# Reshaping a minibinder for trehalose 6-phosphate phosphatase

The target, trehalose 6-phosphate phosphatase from Thermaceae: MRVENPLFLLDYDGTLAPIAPRPEEAFPHPEALEVLRALMARYPLYVITGRRVADLARLLPLPGLRVVGGHGLEEGQVGGESRLLFPVDLGPLRRVLPSCPGVWLEDKGFALAFHYRGAEDEPRARACLEGWLSAHEDLLRALGLEALRGKKVLEIKPKGASKGEAVLRLLPRHPGHTPVYIGDDATDESAFQALKGRGLTLKVGPGPTLAEGRLGDVEAVLAYLKSYL

The starting binder, 76 residues long: QDEEYDREARRLIRELRELAQELRDETDDEEIRELIEEVFEALDDLEDVRVFGLGEELFEEYAEEVLDEIAEVARR

The binder's first helix lies near the target helix carrying P123 and R126. Its second crosses that helix and the target strand around L148 and R149. The following loop and third helix cover the target's E189, S190 and the loop around P208.

Every structure here is computed, as is every verdict on whether binding rises, falls or holds; nothing is measured. Each round makes one or two swaps in the incumbent, the best binder so far, and is compared with it.

## R17Q

What does glutamine do in place of this helix 1 arginine? The swap is predicted to impair binding. R17 sits near the target's R126 and R149, so removing its charge might seem helpful, yet the variant finds no reliable pose. The contacts don't say why, and the starting design stays.

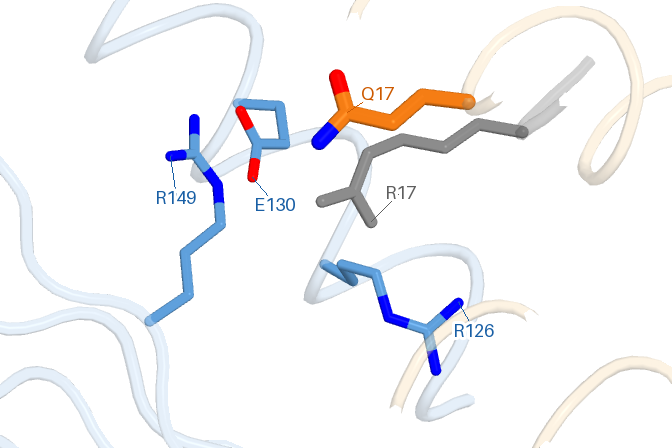
R17Q beside target R126, E130 and R149, with the old side chain gray, the new one orange and target residues blue. Here and below, any dashes link polar atoms that lie close in one sampled model; some don't hold up in repeat predictions, and the text doesn't count them.

## V51D

How does an acid fare at this helix 2 position? Predicted binding is essentially unchanged. Valine only grazes the target's A147 and R149, whereas aspartate forms a salt bridge with R149. Meanwhile, target R126 gains the binder's E47 but loses E37 and F40, a trade that may cancel any benefit. The incumbent stays.

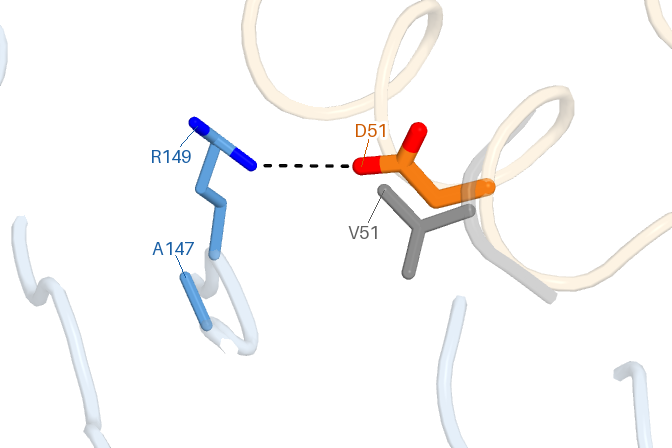
V51D with target A147 and R149.

## R33K

Does exchanging one base for another in helix 2 matter? It is computed to be favorable, and K33 is kept. Neither side chain touches the target consistently, so the contacts offer no explanation.

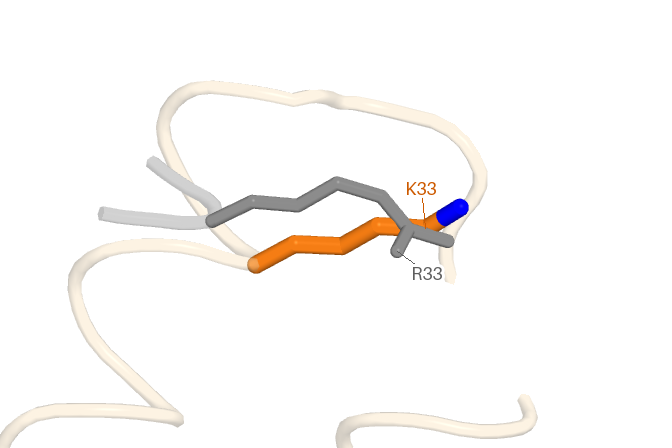
R33K, with no target residue close enough to draw.

## D44E and D48G

What if one helix 2 aspartate grows and another becomes glycine? The pair is predicted to impair binding and is dropped. D44 had hydrogen-bonded to target Y116 and formed a salt bridge with R126, while D48 had packed against L148 and R149 and hydrogen-bonded to the R149 backbone. The variant has no dependable pose. Extra length could misplace the acid, and glycine gives up a side chain and helix stability, but either swap could be responsible.

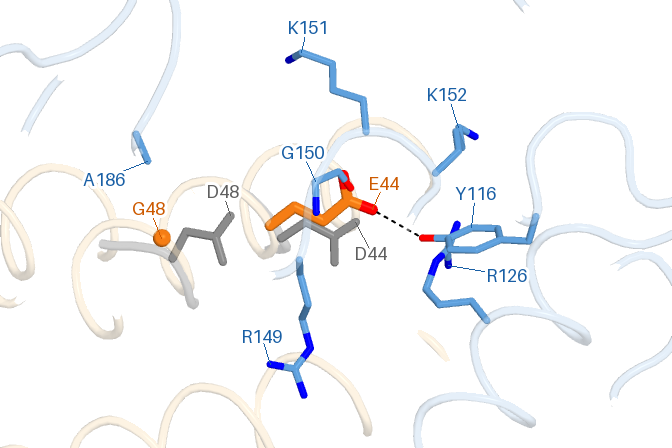
D44E and D48G amid target residues including Y116, R126 and R149.

## D48N

And asparagine alone at 48? This is predicted to improve binding, so it joins the incumbent. N48 keeps the packing on target L148 and R149 and the backbone hydrogen bond, though the binder's F52 leaves target S190. A neutral amide is plausibly cheaper than a carboxylate to tuck against the strand.

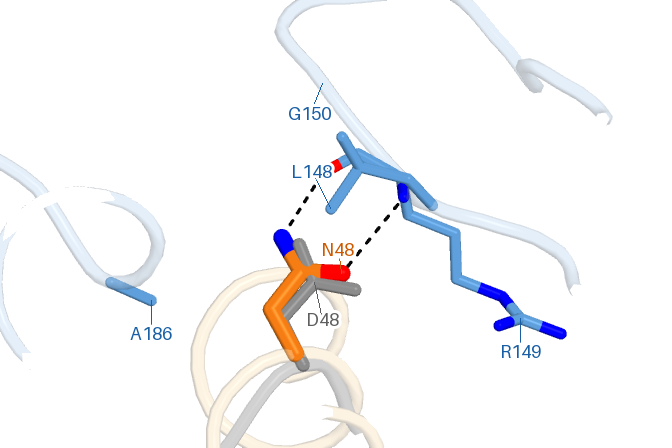
D48N with target L148, R149, G150 and A186.

## D25E and L58N

How about a longer acid in helix 1 and an amide in helix 3? Together they are computed to be unfavorable and are discarded. Position 25 makes no lasting contact either way. L58 had nestled against target E189, P208, T209 and L210; asparagine instead touches Q193 and hydrogen-bonds to K196. The binder shifts, and its L54 leaves target E189 and S190. Lost hydrophobic packing is the likelier cause, although it isn't tested alone.

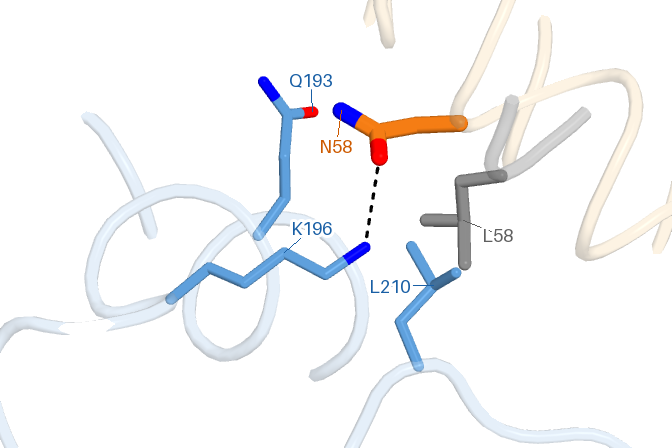
L58N with target Q193, K196 and L210, the old binder laid onto the new pose.

## Q21Y and Y62H

What comes of adding a tyrosine to helix 1 and replacing one in helix 3? The combination is predicted to improve binding, and both swaps carry forward. Q21 only brushed target P123, but tyrosine packs against P123 and A127 and hydrogen-bonds to their backbones. H62 preserves the old packing and backbone hydrogen bond at target P208. The ring's reach at 21 is an appealing explanation, but the credit can't be divided.

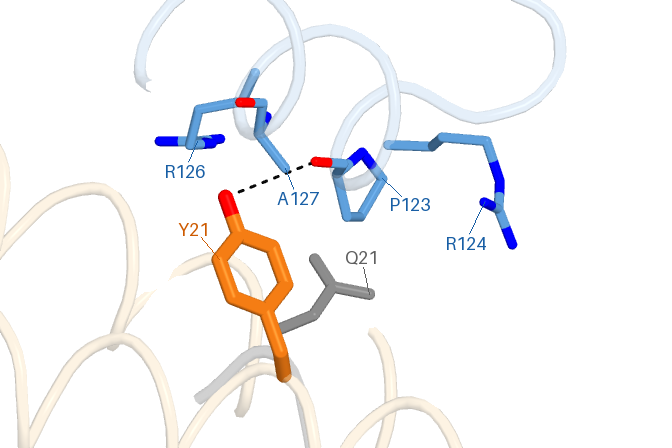
Q21Y with target P123, R124, R126 and A127.

## E41A and V51I

Does helix 2 take to a more hydrophobic pair? The swaps are predicted to impair binding severely and are left behind. E41 had only skimmed target K152, and V51 had rested on E146. No credible pose emerges, a larger effect than those modest contacts explain.

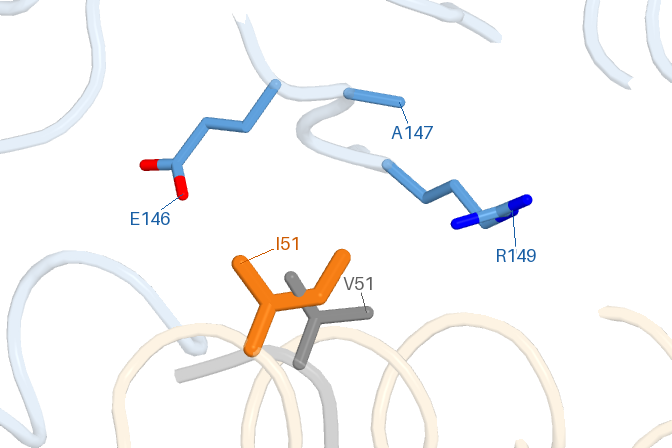
V51I with target E146, A147 and R149.

## V51T

What about threonine at 51? It is computed to be roughly neutral, so valine stays. The two are similar in shape and both pack against target E146, with the hydroxyl apparently adding little.

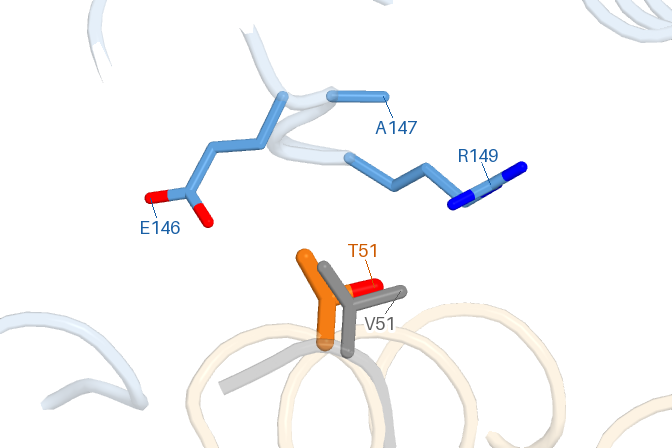
V51T with target E146, A147 and R149.

## D44E and L54M

How does glutamate at 44 pair with methionine in the loop? This is computed to be strongly unfavorable, and the incumbent holds. D44 had its salt bridge with target R126, and L54 lay against E189 and S190; the variant cannot be placed with confidence. D44E has now featured in two such results, which casts suspicion on the longer acid without isolating it.

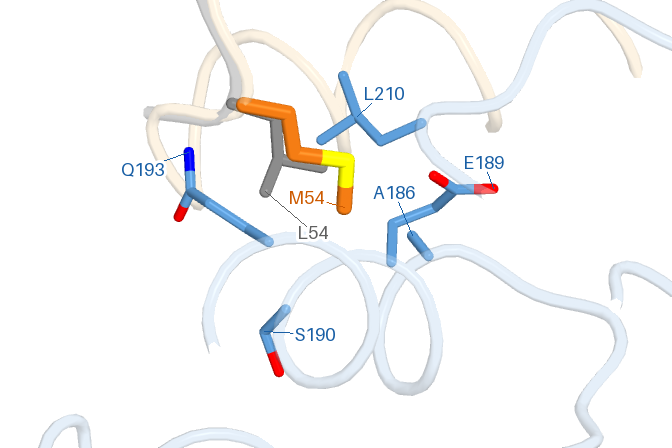
L54M near target E189, S190 and L210, the variant laid onto the earlier design's pose.

## E47Y

Can tyrosine stand in for this helix 2 glutamate? The swap is predicted to impair binding sharply and is rejected. E47 both packs against target R149 and forms a salt bridge with it, whereas the tyrosine variant has no convincing pose. The missing charge, the bulky ring or both probably account for that.

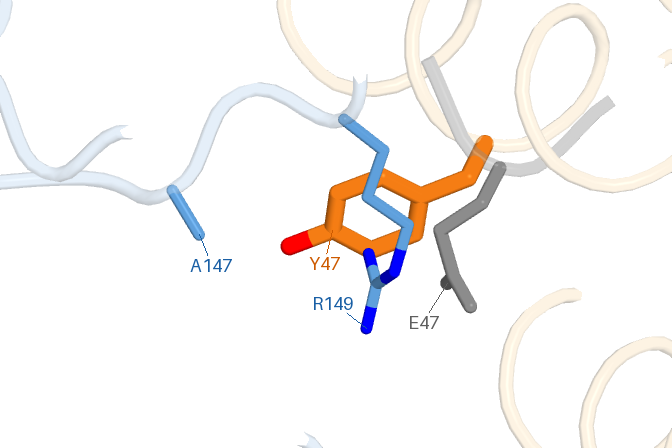
E47Y with target A147 and R149.

## E41Q and F52Y

What do an amide at 41 and a hydroxyl on the ring at 52 bring? They are computed to be highly unfavorable, and neither is kept. Q41, like glutamate, hardly reaches target K152. Y52 retains target L148 and T187 but trades E146, K157 and A186 for S162 and S190. The hydroxyl may displace the ring, though E41Q could also contribute.

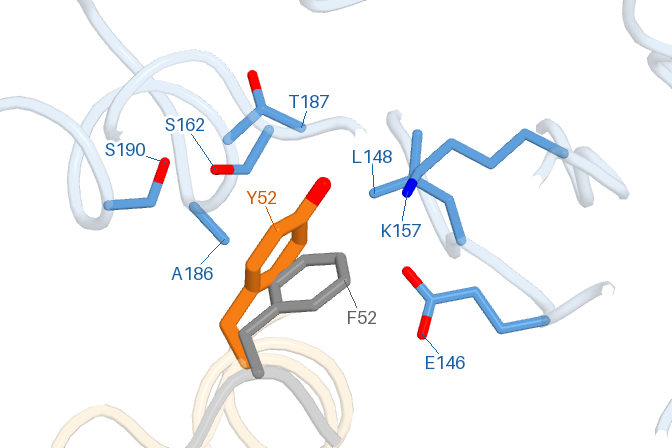
F52Y among target residues including L148, S162, A186 and T187.

## F40Y

What about the same added hydroxyl at 40 in helix 2? It is predicted to impair binding, so phenylalanine remains. F40 covers target P123 and R126, while tyrosine keeps only P123. The binder's Y21 also loses its hydrogen bond to the target's A127 backbone, suggesting that the hydroxyl disturbs the local fit.

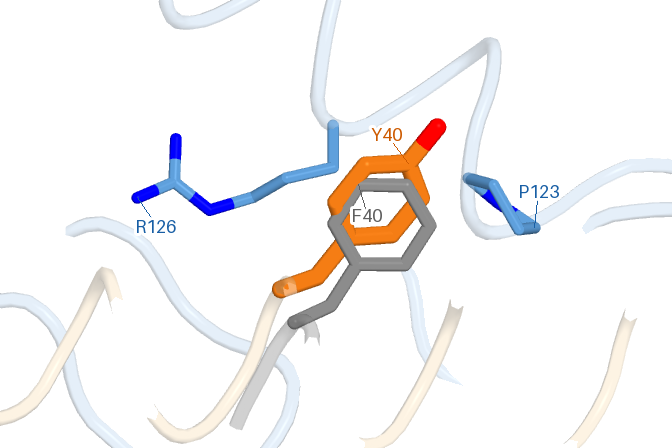
F40Y with target P123 and R126.

## E38N and F52L

How do two smaller side chains in helix 2 fare? The pair is computed to be favorable and becomes the incumbent. Position 38 has no persistent target contact before or after. L52 keeps target L148, A186 and T187 while releasing E146 and K157. Leucine may cover the hydrophobic part of this patch well enough, though the gain could come from either swap.

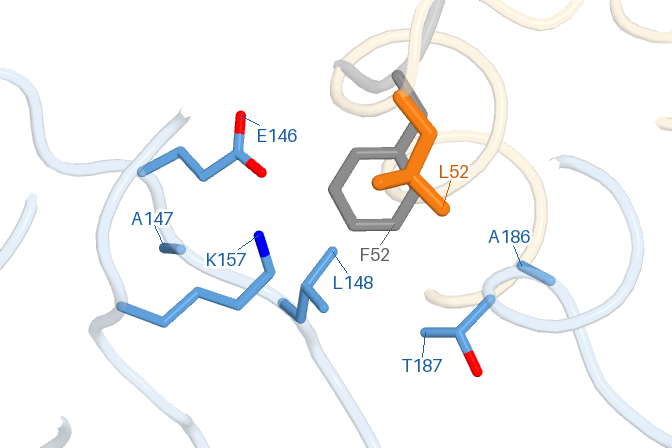
F52L among target residues including L148, A186 and T187.

## R17L and L54F

What follows from leucine in helix 1 and phenylalanine in the loop? They are predicted to impair binding and go no further. R17 by now has a salt bridge with target E130, which leucine gives up while scarcely touching R126. F54 keeps target E189 and S190 and adds L210, but its backbone loses a hydrogen bond to Q193. The extra packing may not repay those polar losses.

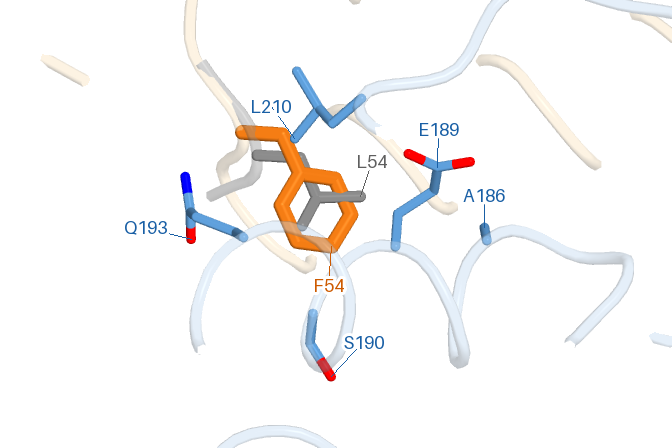
L54F near target E189, S190, Q193 and L210.

## N48E and G53N

What if 48 becomes glutamate and the loop glycine becomes asparagine? The result is computed to be markedly unfavorable, and both swaps are dropped. N48 had hydrogen-bonded to the target's R149 backbone and packed against R149 and A186, while G53 barely met Q193. No trustworthy pose remains. Glutamate may overreach at the strand, or the loop may need glycine's flexibility.

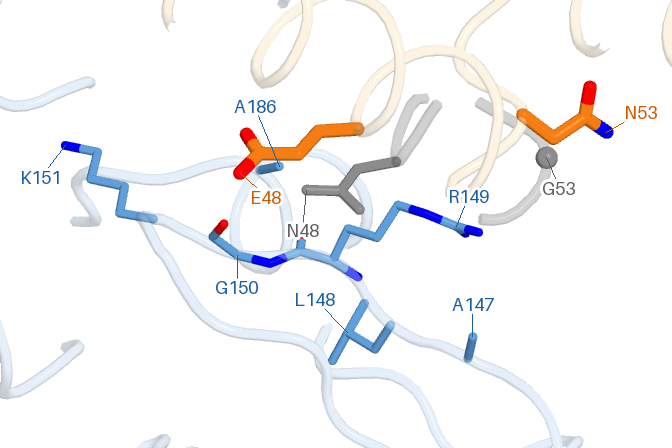
N48E and G53N, with target residues including L148, R149 and A186.

## L52A and H62R

How about alanine at 52 with arginine at 62? This is predicted to impair binding greatly, leaving the incumbent in place. Alanine loses leucine's hold on target L148, A186 and T187. R62 retains the packing on target P208, hydrogen-bonds to its backbone and forms a salt bridge with E189, but also approaches the positive K203. The vacated patch seems the likelier cost, with repulsion another candidate.

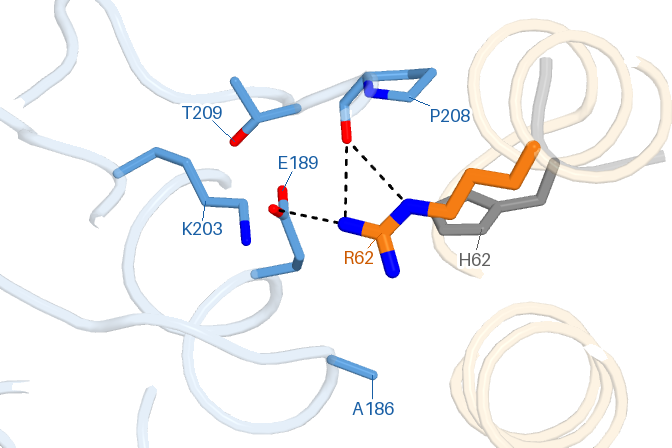
H62R near target E189, K203 and P208.

## R17Q and R24N

What happens when two helix 1 arginines become amides? The pair is predicted to improve binding and is adopted. Q17 gives up the salt bridge with target E130, escapes the like charge of R149 and hydrogen-bonds to R126. N24 still packs against target P123, and the binder's Y21 gains a hydrogen bond to R126. Since R17Q alone was computed to be unfavorable in the starting design, its effect seems to depend on context, unless R24N supplies the gain.

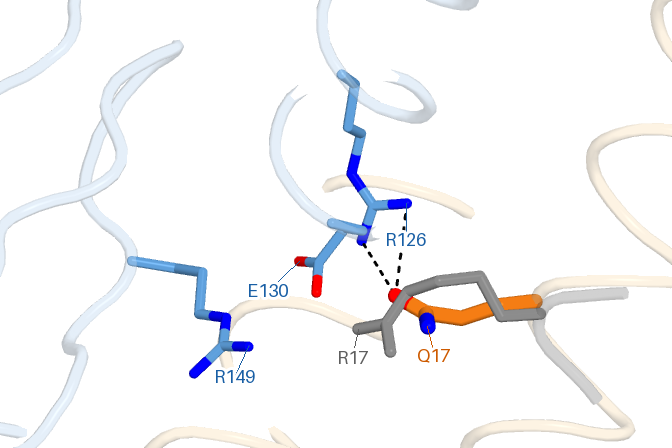
R17Q with target R126, E130 and R149.

## The resulting binder

The best design overall carries R17Q, Q21Y, R24N, R33K, E38N, D48N, F52L and Y62H. It has a confidently modelled interface and is predicted to bind far better than the start.

Its sequence: QDEEYDREARRLIRELQELAYELNDETDDEEIKELIENVFEALDDLENVRVLGLGEELFEEHAEEVLDEIAEVARR

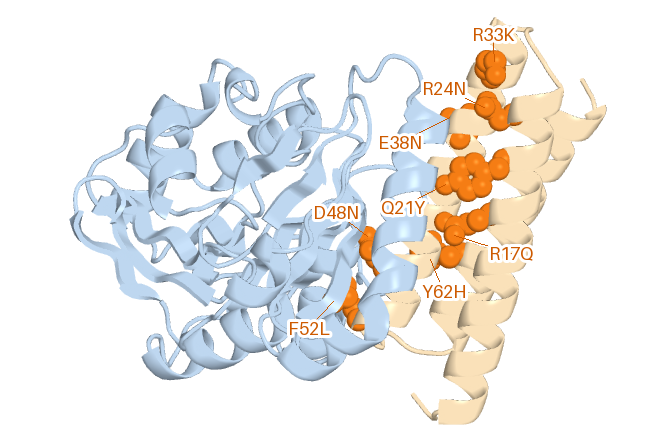
The final complex, with the target pale blue, the binder pale orange and side chains that differ from the start as orange spheres.

## What this target wants

Along the target's P123–A127 stretch, the predictions favor phenylalanine at binder position 40 and aspartate at 44 to pair with R126. Tyrosine at 21 and amides at 17 and 24 round out this patch, though each arrived with a partner swap.

At the target's L148–R149 strand, they favor glutamate at binder position 47 for the salt bridge and neutral asparagine at 48 to meet the backbone. Leucine at 52 covers the adjacent hydrophobic patch, while 51 tolerates valine, threonine or aspartate. Toward the target's E189 and P208, they favor leucines at binder positions 54 and 58, with histidine at 62 hydrogen-bonding to the P208 backbone.

The clearest swaps to avoid are tyrosine at 40 or 47. Paired swaps also argue, less directly, against lengthening 44, replacing E41 or G53, glycine or glutamate at 48, alanine or tyrosine at 52, methionine or phenylalanine at 54, and asparagine at 58.